# Designing a nanobody against a STAS domain

The most distinctive residue at this site is a tryptophan on one of the target's helices. Its broad indole ring offers a surface to pack against and an NH for hydrogen bonding, and acidic residues follow it along the same helix. The target is a STAS domain-containing protein from Anaerolineae, possibly just one domain of it, and the binder is a 113-residue nanobody. All structures and outcomes here are computed predictions, not assay results.

Target sequence: MGFEVNWLIPERVIGIEASGTITEADLMWLNDVLYDSMEEQSLHIVYDASAVQKPFLDLERRAQLLPALTDERMGWMVIVNTVSPVLHFLTTSFASKIKRPIAGATNIEEAMATLSHLDATLATSIEDIA

Starting nanobody: QVQLVESGGGLVQPGRSLRLSCAASGYDISNKLVAWYRQAPGKQRELVASIFKDGKTYYADSVKGRFTISRDNGKNTVYLQMNSLKPEDTAVYYCNVGVNTYWGQGTQVTVSS

A model of the two together, with the target as the first chain:
């Protein structure tokens, strides 16, 4: 419930799956996970909110609870599996409010390709996986 | 070689307590996110508690006030104190370090009358 996180590329790209009802406690937890995940190189996010039933609507409060997303060690956020225009609008409006670079993709595979174009330092890691 | 070994599980009556341990070797967990997950038969694995490198903790609503996560950096070990156990707490409990980076093999907790 809330957020589930996994490395897509260790130390470089973190996948976040949101589901159900998103609460303040969920946001605070995610913020601490993001800070714990940051190293010297930029940390990119692949965000999937397709299973969210009740999003956190207060964008100003969301920004207050997620200061990690304004950290200079954060990279791009790629939104995947966007089937809800409302969730898409909320996510992109939030990213704009905190001035976080954002992109869209159909799925995780396309998101990873997008990130390798946006950050060339990922290309070696992606090729090693293949 | 990183290994996480959970221990402290067992069969107990409702209302009793257990203390789970997650001992790490080959990796220093003192400055890492460590979490306890549990998985009951036929259910998805769920997050139970987390302890972050700055000492902040998180608990699932179902265990808040009954469970306490703690860390002993000198022993490279994280604990889960489980008080006021309920039948609903019956599950295999897993220790996880990082963002799903290292997992233990699990320890069974059974709460039954």
């Amino acid at each position: 419930m809330g957020f589930e996180v996994n490395w897509l590329i260790p130390e470089r790209v973190i996948g976040i799956e949101a589901s159900g009802t998103i609460t303040e406690a969920d946001l605070m937890w995610l913020n601490d996970v993001l800070y714990d995940s940051m190293e010297e190189q930029s940390l990119h996010i692949v965000y999937d909110a397709s299973a969210v039933q009740k999003p956190f609507l207060d964008l100003e409060r969301r920004a207050q609870l997620l200061p990690a997303l304004t950290d200079e060690r954060m990279g791009w956020m790629v939104i995947v599996n966007t089937v809800s225009p409302v969730l898409h609008f909320l996510t992109t409006s939030f990213a704009s409010k905190i001035k976080r670079p954002i992109a869209g993709a159909t799925n995780i595979e396309e998101a990873m390709a997008t990130l390798s174009h946006l950050d060339a330092t990922l290309a070696t890691s992606i090729e090693d996986i293949a | 070689q990183v290994q996480l070994v959970e221990s402290g599980g067992g069969l107990v009556q409702p209302g009793r307590s257990l203390r789970l341990s997650c001992a790490a070797s080959g990796y220093d967990i003192s400055n890492k996110l460590v979490a306890w997950y549990r998985q009951a038969p036929g259910k998805q694995r769920e997050l139970v508690a987390s302890i972050f490198k700055d000492g902040k903790t998180y608990y699932a609503d179902s265990v808040k006030g009954r469970f306490t996560i703690s860390r002993d950096n000198g022993k490279n070990t994280v604990y889960l104190q489980m008080n006021s156990l309920k039948p609903e707490d019956t599950a295999v409990y897993y220790c996880n370090v990082g963002v799903n980076t290292y997992w233990g093999q699990g320890t069974q907790v059974t709460v039954s009358s």

Numbering runs sequentially along each chain, with no antibody scheme. That tryptophan is target Trp29, and in the starting model it meets the binder's framework Leu47 and CDR2 residues Ser50, Phe52 and Tyr58. Further along, target Asp32 pairs with binder Lys56, while target Asp36 meets binder Leu33 and Lys53. CDR3 reaches the target strand carrying Val5, Asn6 and Trp7.

Every mutation is in the binder. Each mutant is built on, and compared with, the best design so far, which I call the baseline.

## V99Y and N100H

I'd flag V99Y with N100H as probably looser than the baseline. In CDR3, Val99 packs against target Val5, Asn6, Trp7 and Ile14, while Asn100 hydrogen-bonds to Asn6 and the backbone of Val5. The mutant has no reliable pose, so its contacts are unknown. Tyrosine may bring a hydroxyl into a greasy patch, or histidine may miss the bonds the amide makes. The starting design remains the baseline.

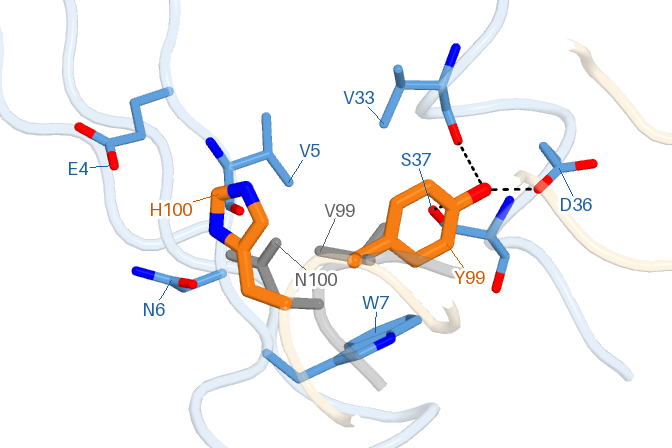
V99Y and N100H near target Val5, Asn6 and Trp7, with old side chains gray, new ones orange and target residues blue. In every panel, a dashed line is a polar contact in that particular model; some don't hold up in repeat predictions, and the text doesn't count them.

## K56Y and Y58K

The predicted verdict on K56Y with Y58K is reduced binding. These CDR2 positions trade side chains, giving up both the salt bridge from Lys56 to target Asp32 and the packing of Tyr58 on target Trp29. The model cannot place this mutant with confidence. My inference is that location matters, since the charge now sits where a ring met the indole, and the ring where a charge met the acid. Neither mutation is kept.

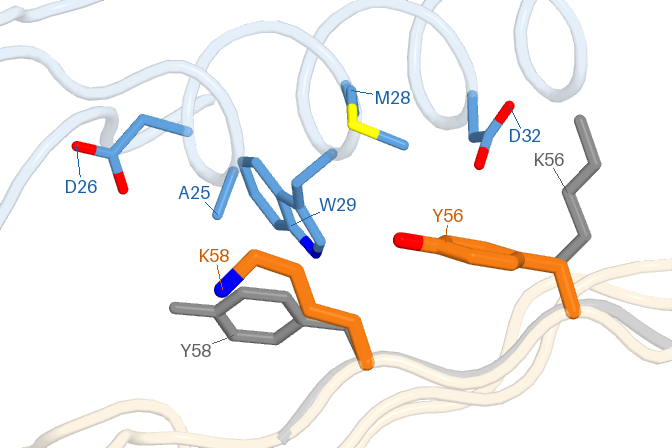
K56Y and Y58K laid onto the baseline pose, near target Trp29 and Asp32.

## K53A and K56Y

If the binder takes on K53A and K56Y, its engagement with the target will likely be impaired. Lys53 in CDR2 rests against target Asp36 and hydrogen-bonds to it through its own backbone. Alanine could keep that bond, but has little side chain to pack, and tyrosine at 56 cannot form the salt bridge to target Asp32. No dependable pose emerges. Removing positive charge opposite an acidic helix is a plausible cause, and the baseline stands.

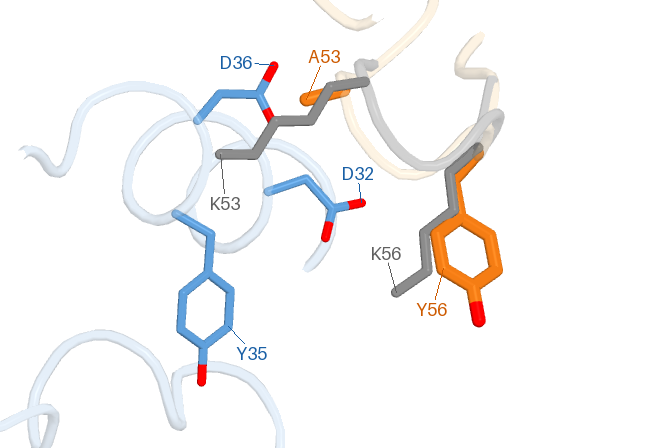
K53A and K56Y superimposed on the baseline pose, beside target Asp32, Tyr35 and Asp36.

## F52Q and Y58F

F52Q with Y58F is probably a looser binder than the baseline. Phe52 lies across target Trp29, Asp32, Val33 and Asp36, and glutamine replaces that flat hydrophobic face with a flexible polar chain. Y58F removes only a hydroxyl from the ring beside target Trp29. I suspect the more drastic change at 52, but the pose is uncertain and the two effects cannot be separated. Both are dropped.

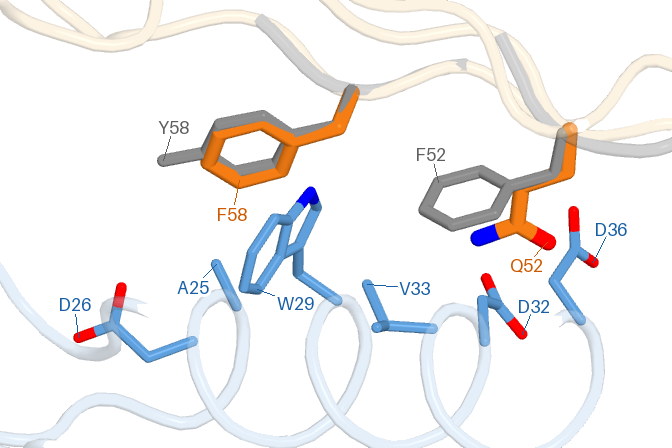
F52Q and Y58F laid over the baseline pose, with target Trp29, Asp32, Val33 and Asp36.

## F52Y and N100H

For F52Y with N100H, the computed verdict is weaker binding. Tyrosine keeps the ring that lies on the target helix, but adds a hydroxyl needing room and a partner. Histidine again replaces the amide that bonds to target Val5 and Asn6. There is no trustworthy pose to inspect, and N100H could account for the loss even if tyrosine is tolerated. The baseline is unchanged.

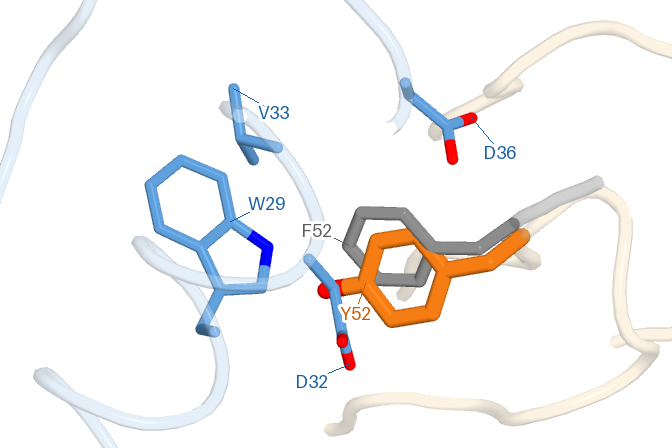
F52Y placed on the baseline pose, facing target Trp29, Asp32, Val33 and Asp36.

## L33I and F52W

With L33I and F52W, expect poorer engagement of the target. Leu33 in CDR1 packs on target Asp36 and hydrogen-bonds to it through the binder's backbone. Isoleucine moves the branch point closer to that backbone, while tryptophan enlarges the ring at 52, which touches the same aspartate. Crowding is a reasonable guess, though the model settles on no convincing pose. Neither mutation goes forward.

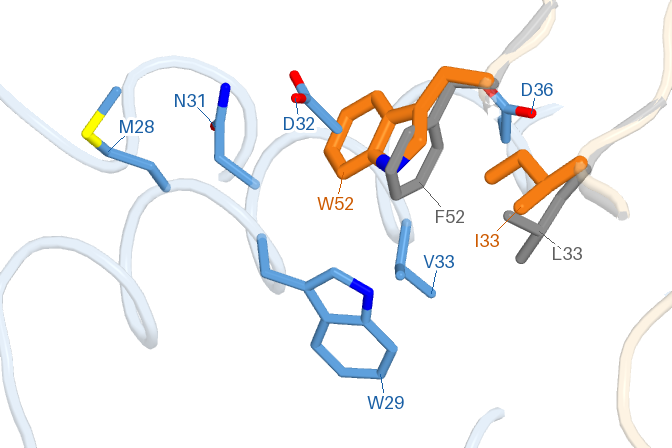
L33I and F52W overlaid on the baseline pose, near target Trp29, Asp32, Val33 and Asp36.

## Y58H and G98D

Flag Y58H with G98D as probably tighter than the baseline. His58 packs on target Trp29 just as tyrosine does, with a smaller, more polar ring. Position 98 in CDR3 makes no steady target contact as either glycine or aspartate, and binder Asn100 loses its hydrogen bond to target Asn6. These contacts don't explain the gain, although replacing glycine might stiffen the loop. Both mutations enter the baseline.

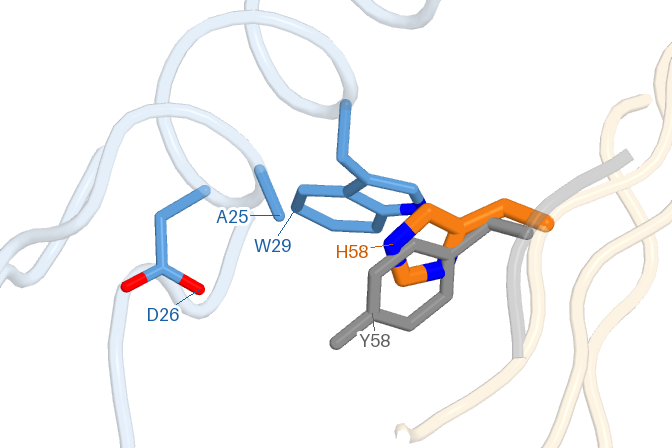
Y58H next to target Ala25, Asp26 and Trp29.

## D98L and T101L

The modelled verdict on D98L with T101L is reduced binding. In CDR3, Asp98 has no steady partner and Thr101 only grazes target Trp7. Leu98 now packs on target Val5, and Leu101 on target Asn6 and Trp7, so added contact does not guarantee a better prediction. The polar residues may suit the loop's shape or its exposure to water better. Asp98 and Thr101 stay.

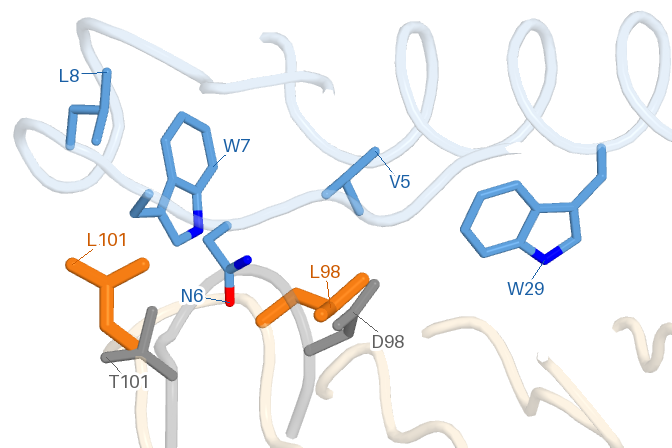
D98L and T101L along target Val5, Asn6 and Trp7.

## F52L and K56R

If the binder takes on F52L and K56R, its engagement will likely be severely impaired. Leucine stays hydrophobic but lacks the flat ring that spans the target helix from Trp29 to Asp36. Arginine stays positive but is longer and bulkier than Lys56, which in this baseline both packs on target Asp32 and forms a salt bridge with it. No credible pose is found. Shape may matter as much as chemical class at one or both positions, and the pair is discarded.

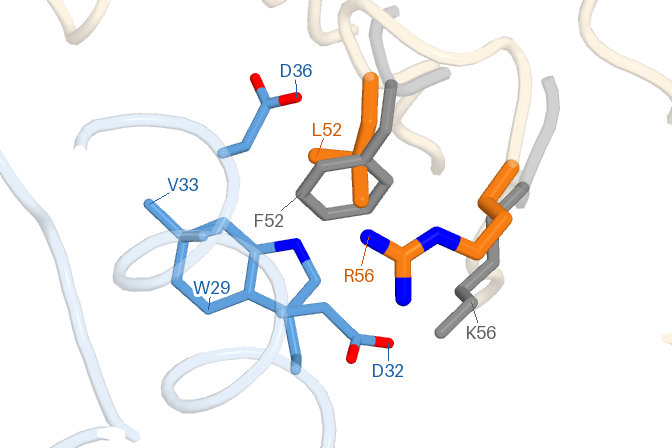
F52L and K56R near target Trp29, Asp32, Val33 and Asp36.

## L33A and S50I

L33A with S50I is probably far looser than the baseline. Binder Leu33 by now packs on target Val33, which alanine may be too short to reach. Ser50 hydrogen-bonds to target Trp29, and isoleucine replaces its hydroxyl with nonpolar bulk. The pose is too uncertain to show which matters more. The baseline holds.

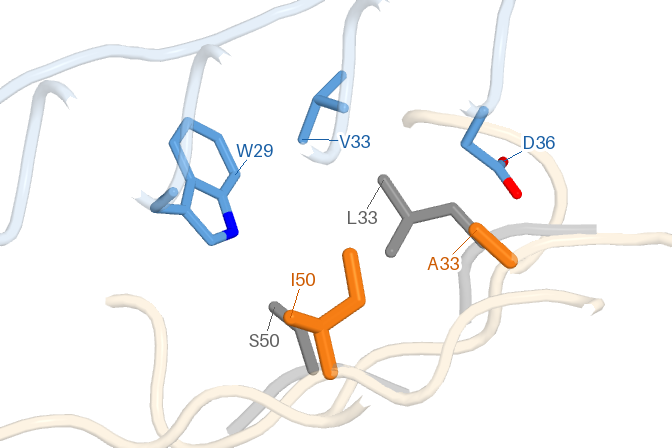
L33A and S50I opposite target Trp29, Val33 and Asp36.

## S50N and D98N

The predicted verdict on S50N with D98N is sharply reduced binding. Asparagine can hydrogen-bond, but it is larger than the serine that bonds to target Trp29. D98N removes a charge with no steady target partner. The model again fails to place the binder reliably. Together with S50I, this suggests little spare room at 50, though the lost aspartate could also contribute. Neither mutation is kept.

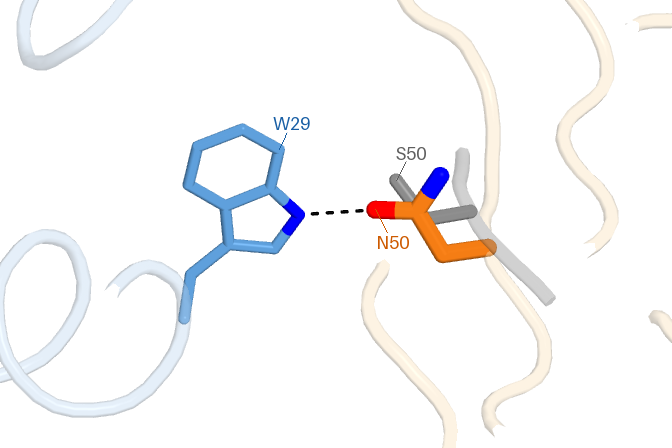
S50N beside target Trp29.

## K53R and V99F

With K53R and V99F, engagement will likely be greatly enhanced. Arg53 keeps lysine's packing and backbone hydrogen bond to target Asp36. It adds salt bridges to target Asp36 and Glu39, plus hydrogen bonds to the backbone of Asp36 and Met38. A guanidinium group can serve several acceptors at once, which plausibly suits this acidic helix end.

Phe99 keeps valine's contacts with target Val5 and Trp7 and trades Ile14 for Val33, linking strand and helix. Binder Asn100 gains a hydrogen bond to the backbone of target Trp7, while binder Leu33 loses touch with target Val33. The mutations share the credit, and both join the baseline.

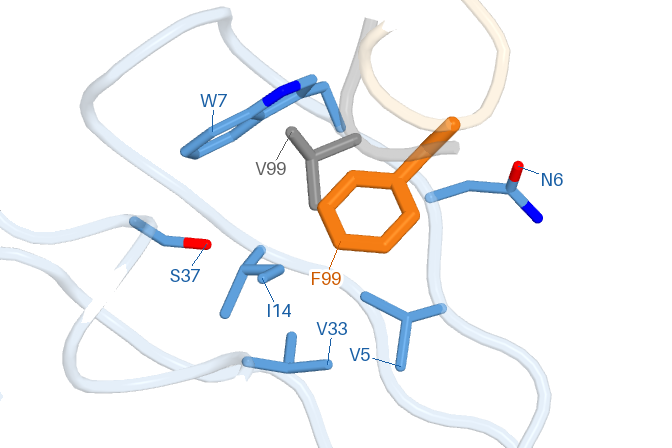
V99F among target Val5, Trp7, Ile14 and Val33.

## K56L and F99L

I'd flag K56L with F99L as probably looser than the baseline. Leu56 still packs on target Asp32 but cannot form the salt bridge. Leu99 retains phenylalanine's partners and adds target Asn6 and Ile14, while binder Asn100 shifts its hydrogen bond from the backbone of target Trp7 to that of Val5. The lost charge pair is the simplest explanation, though the lost ring may count too. The baseline stays.

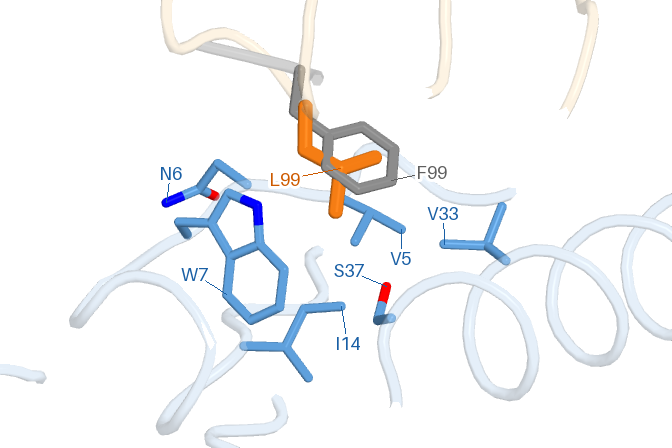
F99L surrounded by target Val5, Asn6, Trp7, Ile14 and Val33.

## R53K and N100G

The computed verdict on R53K with N100G is much weaker binding. Lys53 keeps its packing and hydrogen bonds with target Asp36 and the salt bridge to Glu39, but loses the salt bridge to Asp36 and the bond to the Met38 backbone. Gly100 gives up asparagine's packing on target Asn6 and its bond to the Trp7 backbone. Binder Arg45 newly pairs with target Glu4, and binder Phe99 touches target Ser37, but these apparently cannot make up the difference. Arg53 and Asn100 remain.

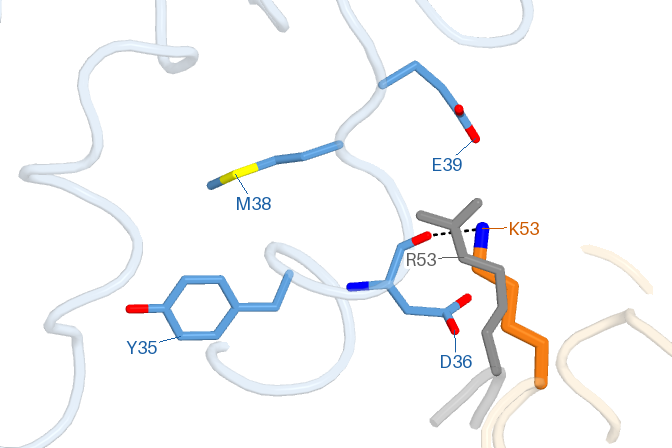
R53K near target Tyr35, Asp36, Met38 and Glu39.

## N31A and V34M

If the binder takes on N31A and V34M, its engagement will likely be enhanced. Neither CDR1 position makes steady contact with the target before or after. Nearby, binder Lys32 gains a salt bridge to target Glu11, and binder Phe99 exchanges target Trp7 for Trp29. Any benefit is presumably indirect, perhaps through how CDR1 sits. Both mutations are carried forward.

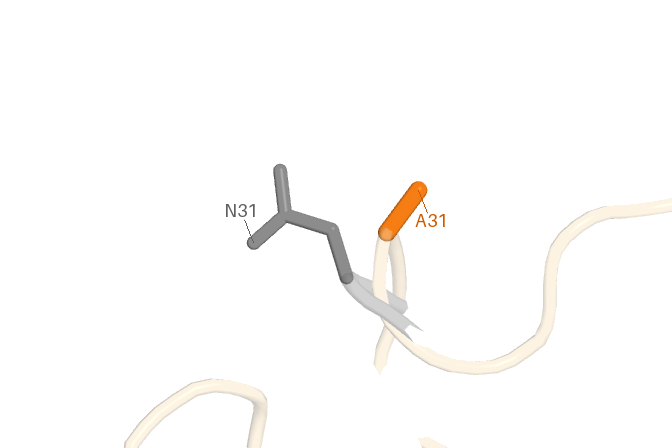
N31A, with no target residue close enough to be drawn.

## The resulting design

The best design overall carries N31A, V34M, K53R, Y58H, G98D and V99F. It is predicted to bind far better than the start, with a confidently modelled interface. In that model, binder Asp98 packs on and hydrogen-bonds to target Trp7, and binder Lys32 pairs with both target Glu11 and Glu39.

Final nanobody: QVQLVESGGGLVQPGRSLRLSCAASGYDISAKLMAWYRQAPGKQRELVASIFRDGKTHYADSVKGRFTISRDNGKNTVYLQMNSLKPEDTAVYYCNVDFNTYWGQGTQVTVSS

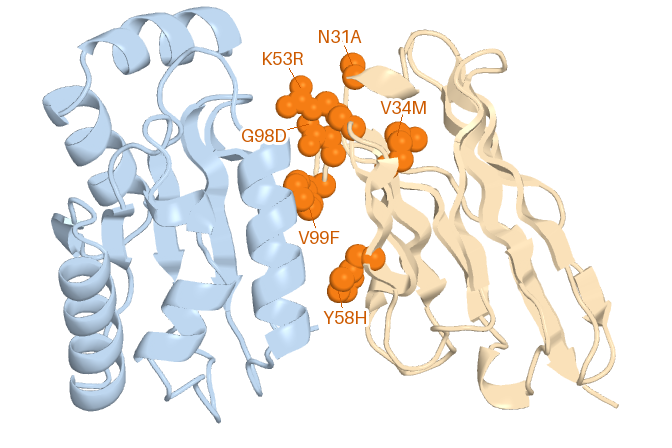
The whole final complex, with the target pale blue, the binder pale orange and side chains that differ from the start as orange spheres.

## What this target wants from a binder

Since every mutation comes in a pair, preferences at single positions are inferences.

Around target Trp29, the predictions favor a small hydrogen-bonding serine at binder position 50, with Leu47 and a histidine ring at 58 packing on the indole. Phenylalanine at 52 covers the helix at target Asp32, Val33 and Asp36.

Opposite the acidic residues, they favor well-placed positive charge: Lys56 for target Asp32, Arg53 for Asp36 and Glu39, and Lys32 for Glu11 and Glu39.

In CDR3, they favor a hydrophobic ring at 99 against target Val5, Trp29 and Val33, flanked by polar Asp98 and Asn100, which hydrogen-bond to target Trp7.

The predictions argue against enlarging Ser50, replacing Phe52, Lys56 or Asn100, removing the charge at 53, or adding leucines to CDR3 simply to gain contact.